# Fitting an antibody to a helical patch, mutation by mutation

A proline flanked by glycines sits at the start of a short helix, with acidic side chains and hydrophobic surface nearby. This patch belongs to our target, a DNA polymerase beta-like N-terminal domain-containing protein from Planctomycetia. The binder is an antibody Fv.

Target sequence: MTLTNQDIARRLREHANKLARAGNNLYRIRAFRSAAMAVLGLPADVTELLASGGPGELERVPGIGKSLATTIAGYLIAPVPTDGGMAA

Starting design: VH: QVQLVQSGAEVKKPGASVKVSCKAFGYTFTDYRIHWVRQAPGQGLEWVGWIAPSSGNTNYAQKFQGRVTMTRDTSISTAYMELSRLRSDDTAVYYCARGDKAKQHLDIWGQGTMVTVSS VL: DIQMTQSPSSVSASVGDRVTIACRASESIEIFLNWYQQRPGKAPQLLIYATKYLHSGVPSRFSGSGSGTDFTLTINSLQPEDFATYYCQQYRSAPTTFGGGTKLEIK

Co-folded model of the target and the binder:
């Protein structure tokens, strides 16, 4: 099952909310929320960018740095959890 | 069953061209990339390029730029690779493989097409 | 281009042995590495994707680990059908590149 850009953005926002509840670094929380907005603004599916040149293509997107590109690519690699959990 | 079936072996002279076909069965052809990977006798795997069947977009390894053309016919779920101006070091088995878009892993491979270039 | 170096180039082992095969990238590829098995005279087959996830139907005796530049494929309790050549592939950055292969010979 392939995640849509909306699904990916939702996971990024959910992770940001989890970090906020845990009292994590505000800069990191904002990075996840900014990456979610960047994903929603893409003219193409994240899967098409990955297919063109791997996670390196996501890094070219303003608002998506190396760490967030890895996180996003990771959502599309790992099996979809049945309980909706995302460990980190 | 999901599979890729390639055209038969080819023997060519230097300077000629070869066109290898790769027909997809058992899945939606336009949902995946088709990669071409070659293997010279006794050697490792060398990536040649990919084609996106939905758009016809291609990406070629720099080594093959200007000599390789990848095309497809979506009506018969078939991808093609044409290599021109053949030389002896193009002798190899040429594989097509289905590539997942997100993971870029090559999960289904054709049986391979031997292309022999000799005078 | 990111260069992938495999070691050893060949290894000889007995049925039941634990075998490790290394793959090193010329720069960090984080986790974006796949492994393939190629039996003699056959097309390659996907074994492991994204460093550690076993492809459907791959026996649990196969495992992958690593991150960054250094990666390992491990076969626990080697079986006769594991006689093959193993290739790593990075897809972190275009163009995707393969390692030179490690030939596993059963003694």
């Amino acid at each position: 099952m392939t995640l849509t850009n909306q699904d990916i953005a939702r996971r990024l926002r959910e992770h940001a909310n989890k970090l906020a509840r845990a009292g994590n670094n505000l800069y990191r929380i904002r990075a996840f929320r900014s990456a979610a907005m960047a994903v929603l603004g893409l003219p193409a599916d994240v899967t098409e960018l990955l297919a063109s040149g791997g996670p390196g293509e996501l890094e070219r997107v303003p608002g998506i740095g190396k760490s967030l590109a890895t996180t996003i690519a990771g959502y599309l690699i790992a099996p979809v959890p049945t309980d909706g959990g995302m460990a980190a | 069953q999901v599979q890729l079936v390639q055209s038969g072996a080819e023997v060519k002279k230097p300077g000629a061209s070869v066109k290898v076909s790769c027909k997809a069965f058992g899945y939606t052809f336009t949902d995946y990339r088709i990669h071409w990977v070659r293997q010279a006798p006794g050697q490792g795997l060398e990536w040649v390029g990919w084609i996106a069947p939905s758009s016809g977009n291609t990406n070629y390894a720099q080594k093959f730029q200007g000599r390789v053309t990848m095309t497809r016919d979506t009506s018969i779920s078939t991808a093609y690779m044409e290599l021109s101006r053949l030389r002896s070091d193009d002798t190899a088995v040429y594989y097509c493989a289905r590539g997942d878009k997100a993971k870029q892993h090559l999960d289904i491979w054709g049986q391979g097409t031997m292309v022999t270039v000799s005078s | 281009d990111i260069q992938m170096t495999q070691s050893p180039s060949s290894v000889s082992a007995s049925v039941g042995d634990r075998v490790t095969i290394a793959c090193r990238a010329s720069e960090s590829i984080e986790i974006f590495l796949n492994w393939y098995q190629q039996r003699p005279g056959k097309a390659p087959q996907l074994l492991i994707y994204a460093t550690k996830y076993l492809h459907s139907g791959v026996p649990s005796r196969f495992s992958g680990s690593g991150s960054g530049t250094d990666f390992t494929l491990t076969i626990n309790s080697l079986q006769p059908e594991d006689f093959a050549t193993y290739y790593c592939q990075q897809y972190r950055s275009a163009p995707t590149t393969f390692g030179g292969g490690t030939k596993l010979e059963i003694k």

Nobody has measured binding here, and every structure and effect comes from computational prediction. Antibody residues carry a VH or VL label and are numbered sequentially along each chain; unlabelled residues belong to the target. Each mutant is built on, and compared with, the best design so far, called the reference.

In the starting model, VH lies mainly against E48, A51 and S52, while VL covers the proline, P55, and reaches E59 and K66. Both chains touch I77.

## 1. VL R92→E

Q: What does reversing a charge in CDR-L3 do?

A: It is predicted to diminish binding sharply, so the starting design remains the reference. The arginine rests on P55, shares a backbone hydrogen bond with G56 and forms a salt bridge with E59. Glutamate might repel E59, but the mutant cannot be placed reliably, so its contacts are unknown.

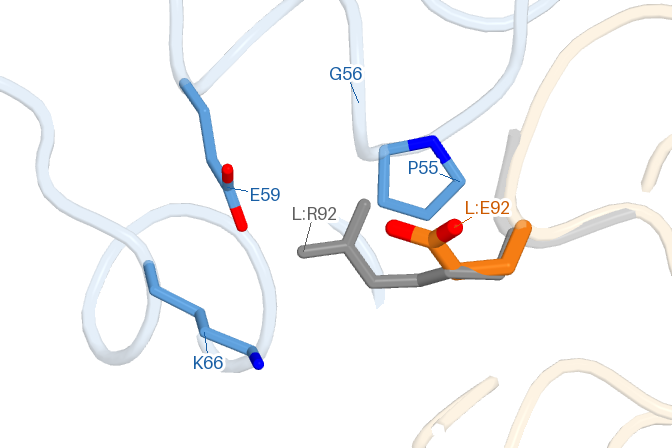
VL R92→E, overlaid on the earlier design's pose, with the old side chain in gray, the new one in orange and target P55, G56, E59 and K66 in blue. These views use one predicted model apiece and draw its polar contacts as dashes; the description keeps to bonds found in a majority of the models.

## 2. VL A94→L

Q: How does a larger hydrophobic residue fare further along that loop?

A: The predicted effect is positive, and this mutant becomes the reference. Alanine only grazes S52 and G53, whereas leucine settles against G53. Glycine leaves its backbone exposed, which probably suits a longer nonpolar partner. Contacts shift elsewhere too, including new hydrogen bonds from VH R33 to A51 and S52.

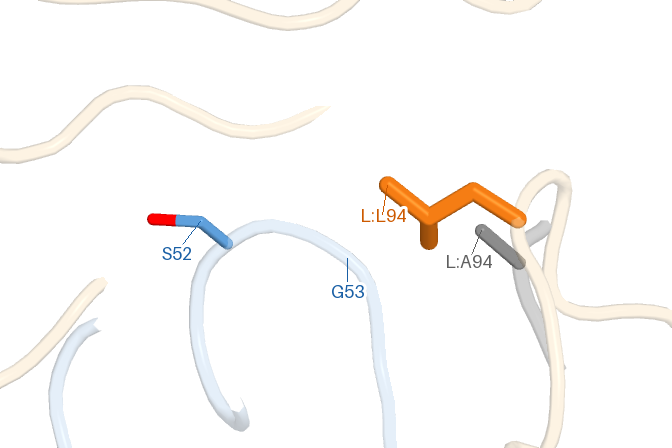
VL A94→L beside target S52 and G53.

## 3. VH Q104→R

Q: What if a CDR-H3 glutamine becomes arginine?

A: Predicted binding falls steeply, and the mutation is dropped. Arginine keeps glutamine's contact with L50 and adds A51. However, VL Y91 leaves P55, VL I31 leaves T70, and VL R92 loses its hydrogen bond to G56. Despite other gains, the longer side chain may push VL out of position.

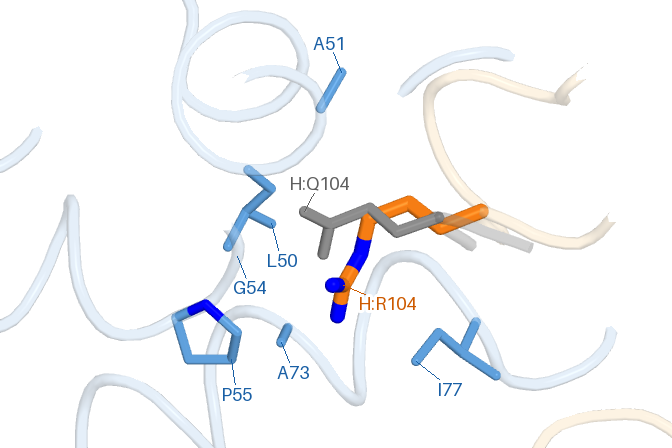
VH Q104→R among target L50, A51, P55, A73 and I77.

## 4. VH R33→Y

Q: What comes of exchanging a CDR-H1 charge for an aromatic ring?

A: This is predicted to boost binding, and it is carried forward. Arginine forms a salt bridge with E48 and hydrogen bonds with A51 and S52. Tyrosine hydrogen-bonds to E48 and lies against all three residues, while VH W50 gains a hydrogen bond to the S52 backbone. Broad packing with a polar tip seems to outweigh the lost charge pair.

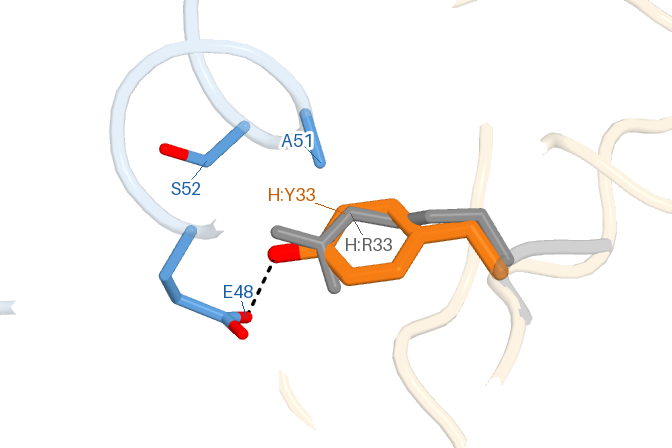
VH R33→Y with target E48, A51 and S52.

## 5. VH K103→R

Q: Does it matter which basic residue occupies this CDR-H3 position?

A: Yes, the predicted effect is strongly negative, so lysine stays. Lysine packs against I77, probably through its hydrocarbon stem, while arginine only brushes L76 and I77. VL meanwhile regains contacts with T70 and I77, so the contacts do not fully explain so large a drop.

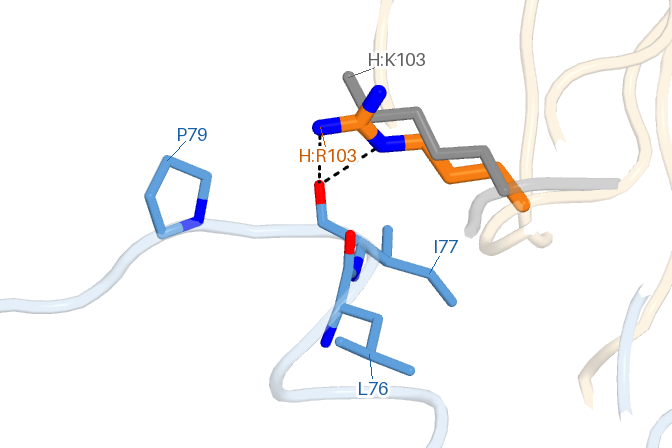
VH K103→R near target L76, I77 and P79.

## 6. VL R92→E

Q: How does this charge reversal behave on the current reference?

A: Again it is predicted to diminish binding greatly, and it is discarded. This time the mutant has an interpretable pose. The backbone hydrogen bond to G56 survives, but packing on G56 is lost and the salt bridge to E59 gives way to neighbouring negative charges. Repulsion is a likely contributor.

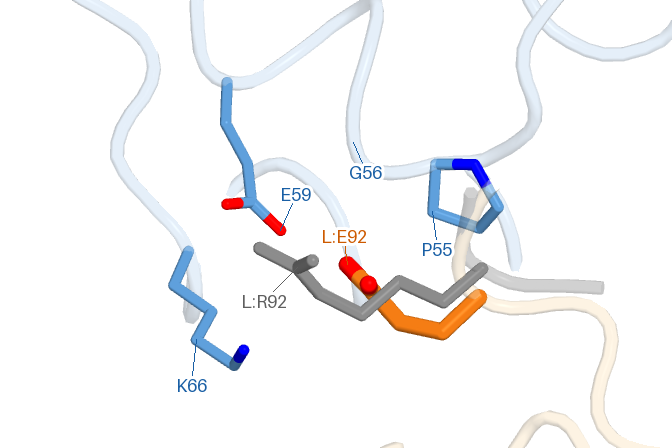
VL R92→E with target P55, G56, E59 and K66.

## 7. VL S93→R

Q: What about an arginine at the next position?

A: The predicted effect is negative, and serine is retained. Serine hardly reaches G53, whereas arginine hydrogen-bonds to the G56 backbone and forms salt bridges with E57 and E59. It also approaches the positive R60. That repulsion, or the cost of immobilising a flexible side chain, may outweigh the new contacts.

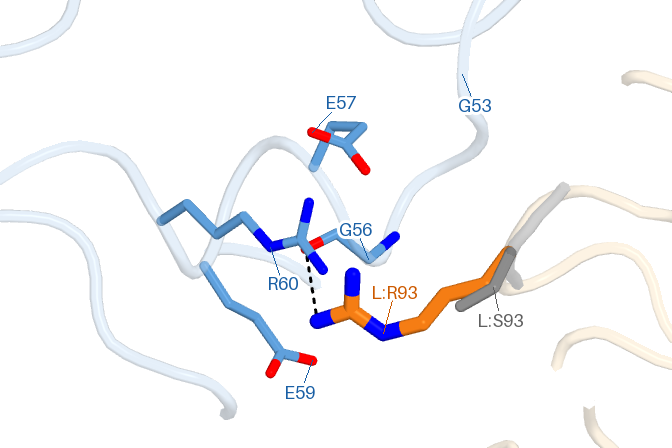
VL S93→R with target G53, G56, E57, E59 and R60.

## 8. VL F32→Y

Q: What does adding a hydroxyl to this CDR-L1 ring do?

A: Predicted binding is essentially unchanged, and the reference stands. Either ring sits against P55 and A73, and the hydroxyl makes no hydrogen bond to the target. The shared ring appears to do the work.

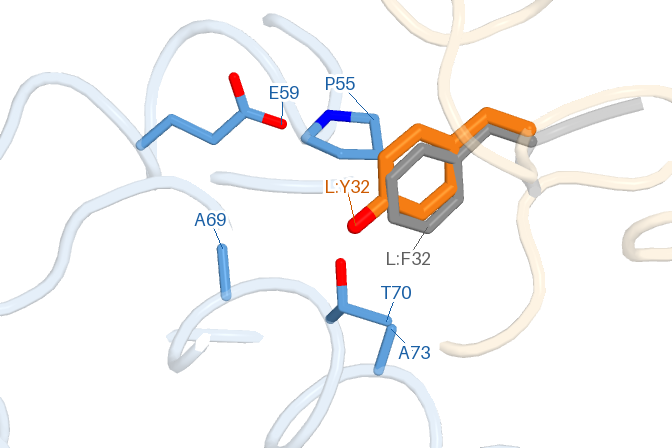
VL F32→Y near target P55, T70 and A73.

## 9. VH G99→L

Q: What happens when a CDR-H3 glycine acquires a side chain?

A: The mutation is predicted to boost binding and joins the reference. Glycine has no consistent contact with the target, but leucine reaches A51. Elsewhere, VL Y49 regains I77 and VH Q104 loses P55. Covering the alanine's methyl group with a nonpolar side chain plausibly explains the gain.

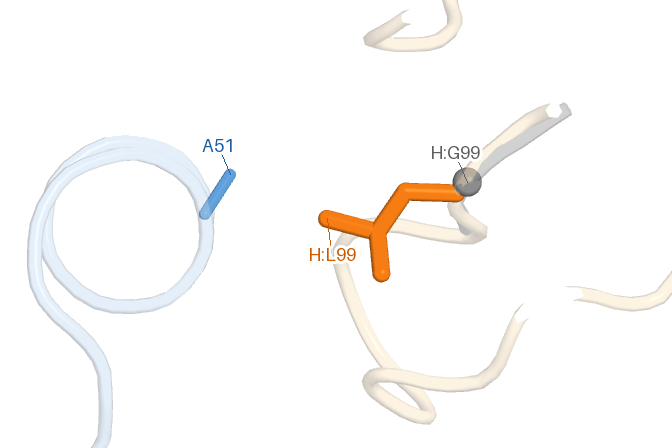
VH G99→L beside target A51.

## 10. VL E30→T

Q: How does a small neutral residue compare with this CDR-L1 glutamate?

A: It is predicted to diminish binding, so glutamate stays. Glutamate lies near the like-charged E59, but also rests against K66. Threonine removes both relationships and only skims E59 and T70. Losing the positively charged K66 as a partner may cost more than relieving the repulsion saves.

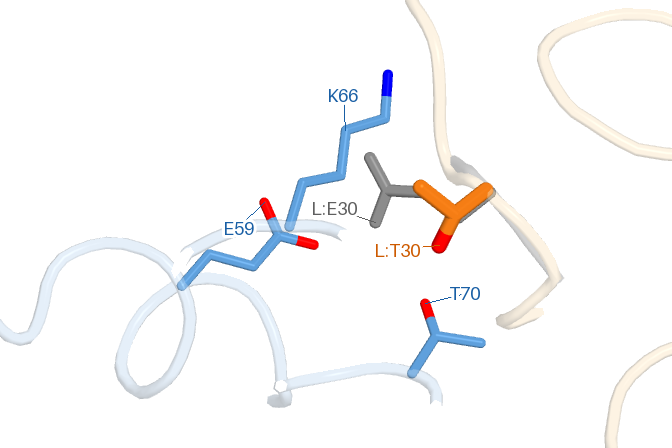
VL E30→T with target E59, K66 and T70.

## 11. VL R92→S

Q: What if this arginine shrinks to serine?

A: The predicted effect is negative, and the mutant is set aside. Serine preserves the backbone hydrogen bond to G56 but gives up the packing there and the salt bridge to E59. The penalty is milder than with glutamate, consistent with losing an attraction without adding a repulsion.

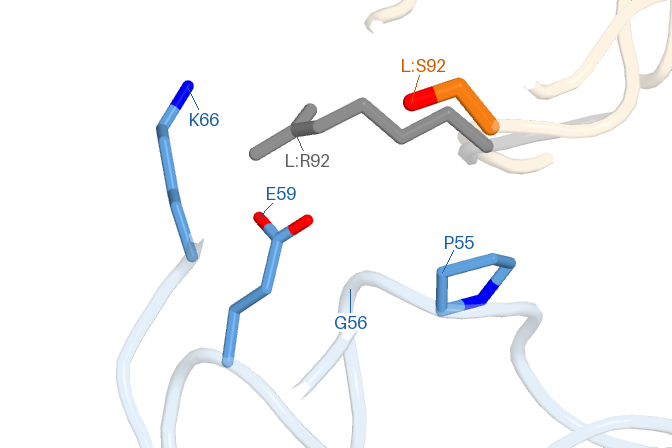
VL R92→S with target P55, G56, E59 and K66.

## 12. VL Y91→D

Q: What follows when aspartate replaces a CDR-L3 tyrosine?

A: Modelled binding weakens, so tyrosine is kept. It packs against P55, while aspartate makes only glancing contact with G54 and P55. Aromatic faces often pair well with proline rings, and a short charged group is probably a poor substitute.

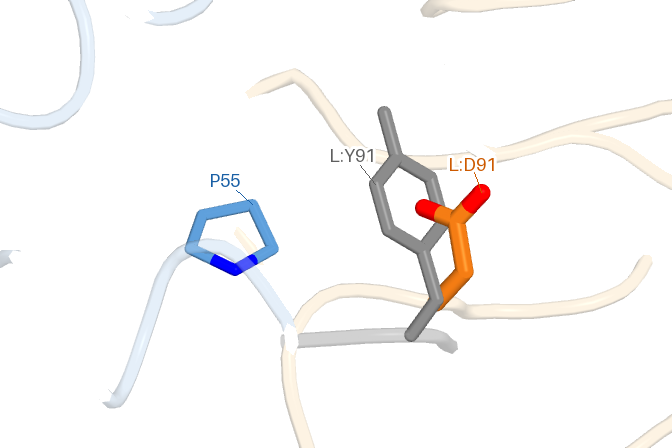
VL Y91→D beside target P55.

## 13. VL E30→Y

Q: How does a large aromatic residue fare in place of the glutamate?

A: It is predicted to diminish binding severely and is not adopted. Glutamate leans on K66, but the tyrosine mutant yields no dependable pose to compare. Extra bulk or lost charge could be responsible; the contacts cannot tell us.

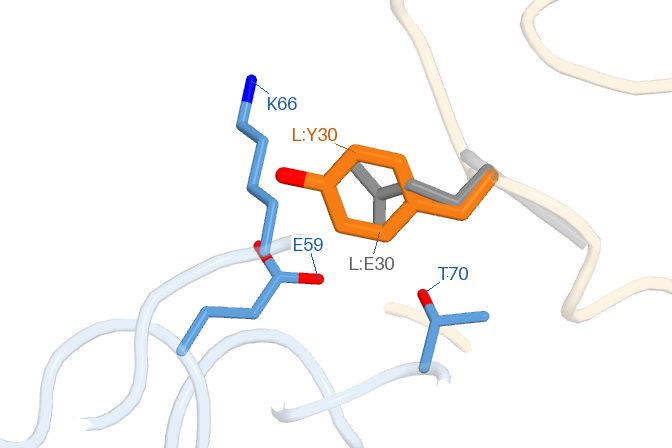
VL E30→Y, overlaid on the earlier design's pose, with target E59, K66 and T70.

## 14. VL Y53→F

Q: What does removing a hydroxyl in CDR-L2 do?

A: The predicted effect is about neutral, and the reference is unchanged. Both rings rest on I77, suggesting that this hydrophobic contact has little use for the hydroxyl.

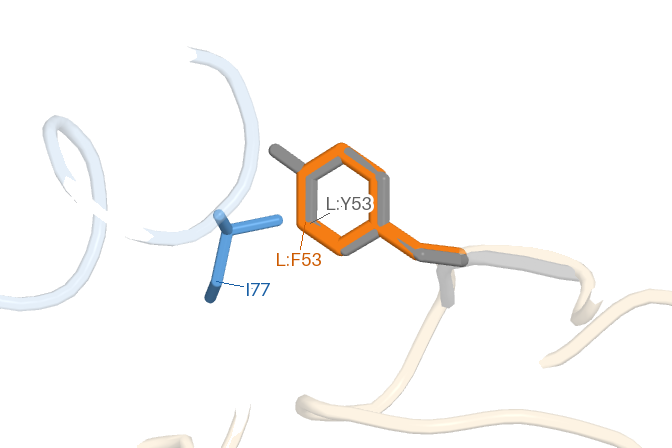
VL Y53→F beside target I77.

## 15. VL R92→H

Q: How does histidine compare with arginine here?

A: Predicted binding stays about level, and arginine remains. Histidine keeps the backbone hydrogen bond and packing at G56, and replaces the E59 salt bridge with a hydrogen bond and close packing. Taken with the serine and glutamate mutants, this suggests that engaging E59 matters more than carrying a full positive charge.

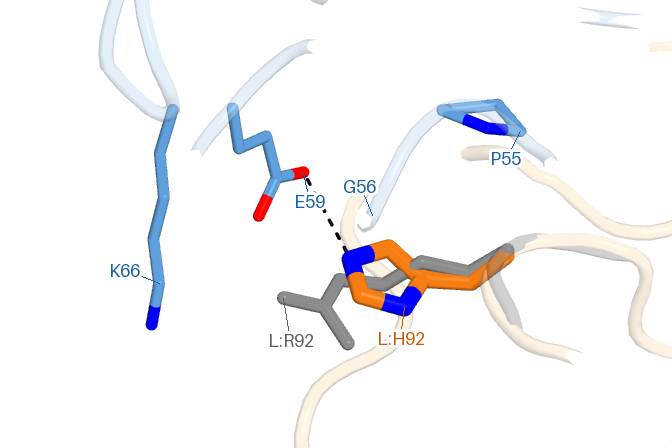
VL R92→H with target P55, G56, E59 and K66.

## What this target wants

The best design combines VL A94→L, VH R33→Y and VH G99→L. It is predicted to bind far better than the starting design, and its interface is modelled with confidence.

Final design: VH: QVQLVQSGAEVKKPGASVKVSCKAFGYTFTDYYIHWVRQAPGQGLEWVGWIAPSSGNTNYAQKFQGRVTMTRDTSISTAYMELSRLRSDDTAVYYCARLDKAKQHLDIWGQGTMVTVSS VL: DIQMTQSPSSVSASVGDRVTIACRASESIEIFLNWYQQRPGKAPQLLIYATKYLHSGVPSRFSGSGSGTDFTLTINSLQPEDFATYYCQQYRSLPTTFGGGTKLEIK

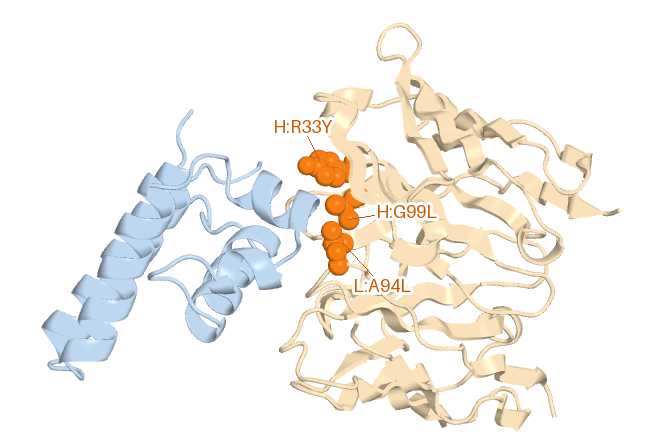
The final complex, with the target in pale blue, the binder in pale orange and side chains that differ from the start as orange spheres.

Along the stretch from E48 to G53, the predictions favor uncharged side chains that cover small target residues: VL L94 on G53, VH L99 on A51, and VH Y33 across A51 and S52 with a hydrogen bond to E48. VH W50 and VH K101 also contact this stretch, though neither is tested by mutation.

Around P55, they favor aromatic rings, with tyrosine at VL 91 and either phenylalanine or tyrosine at VL 32. Either ring also serves at VL 53, against I77. VL 92 does best with a side chain that reaches E59 and can donate a hydrogen bond, such as arginine or histidine. Beside K66, glutamate is the best of the residues tried at VL 30.

The predictions argue against an acid at VL 92, against the shorter replacements tried at VL 30, 91 and 92, and against tyrosine at VL 30. They also disfavor arginine at VH 103, VH 104 and VL 93, even where the swap looks conservative or adds contacts.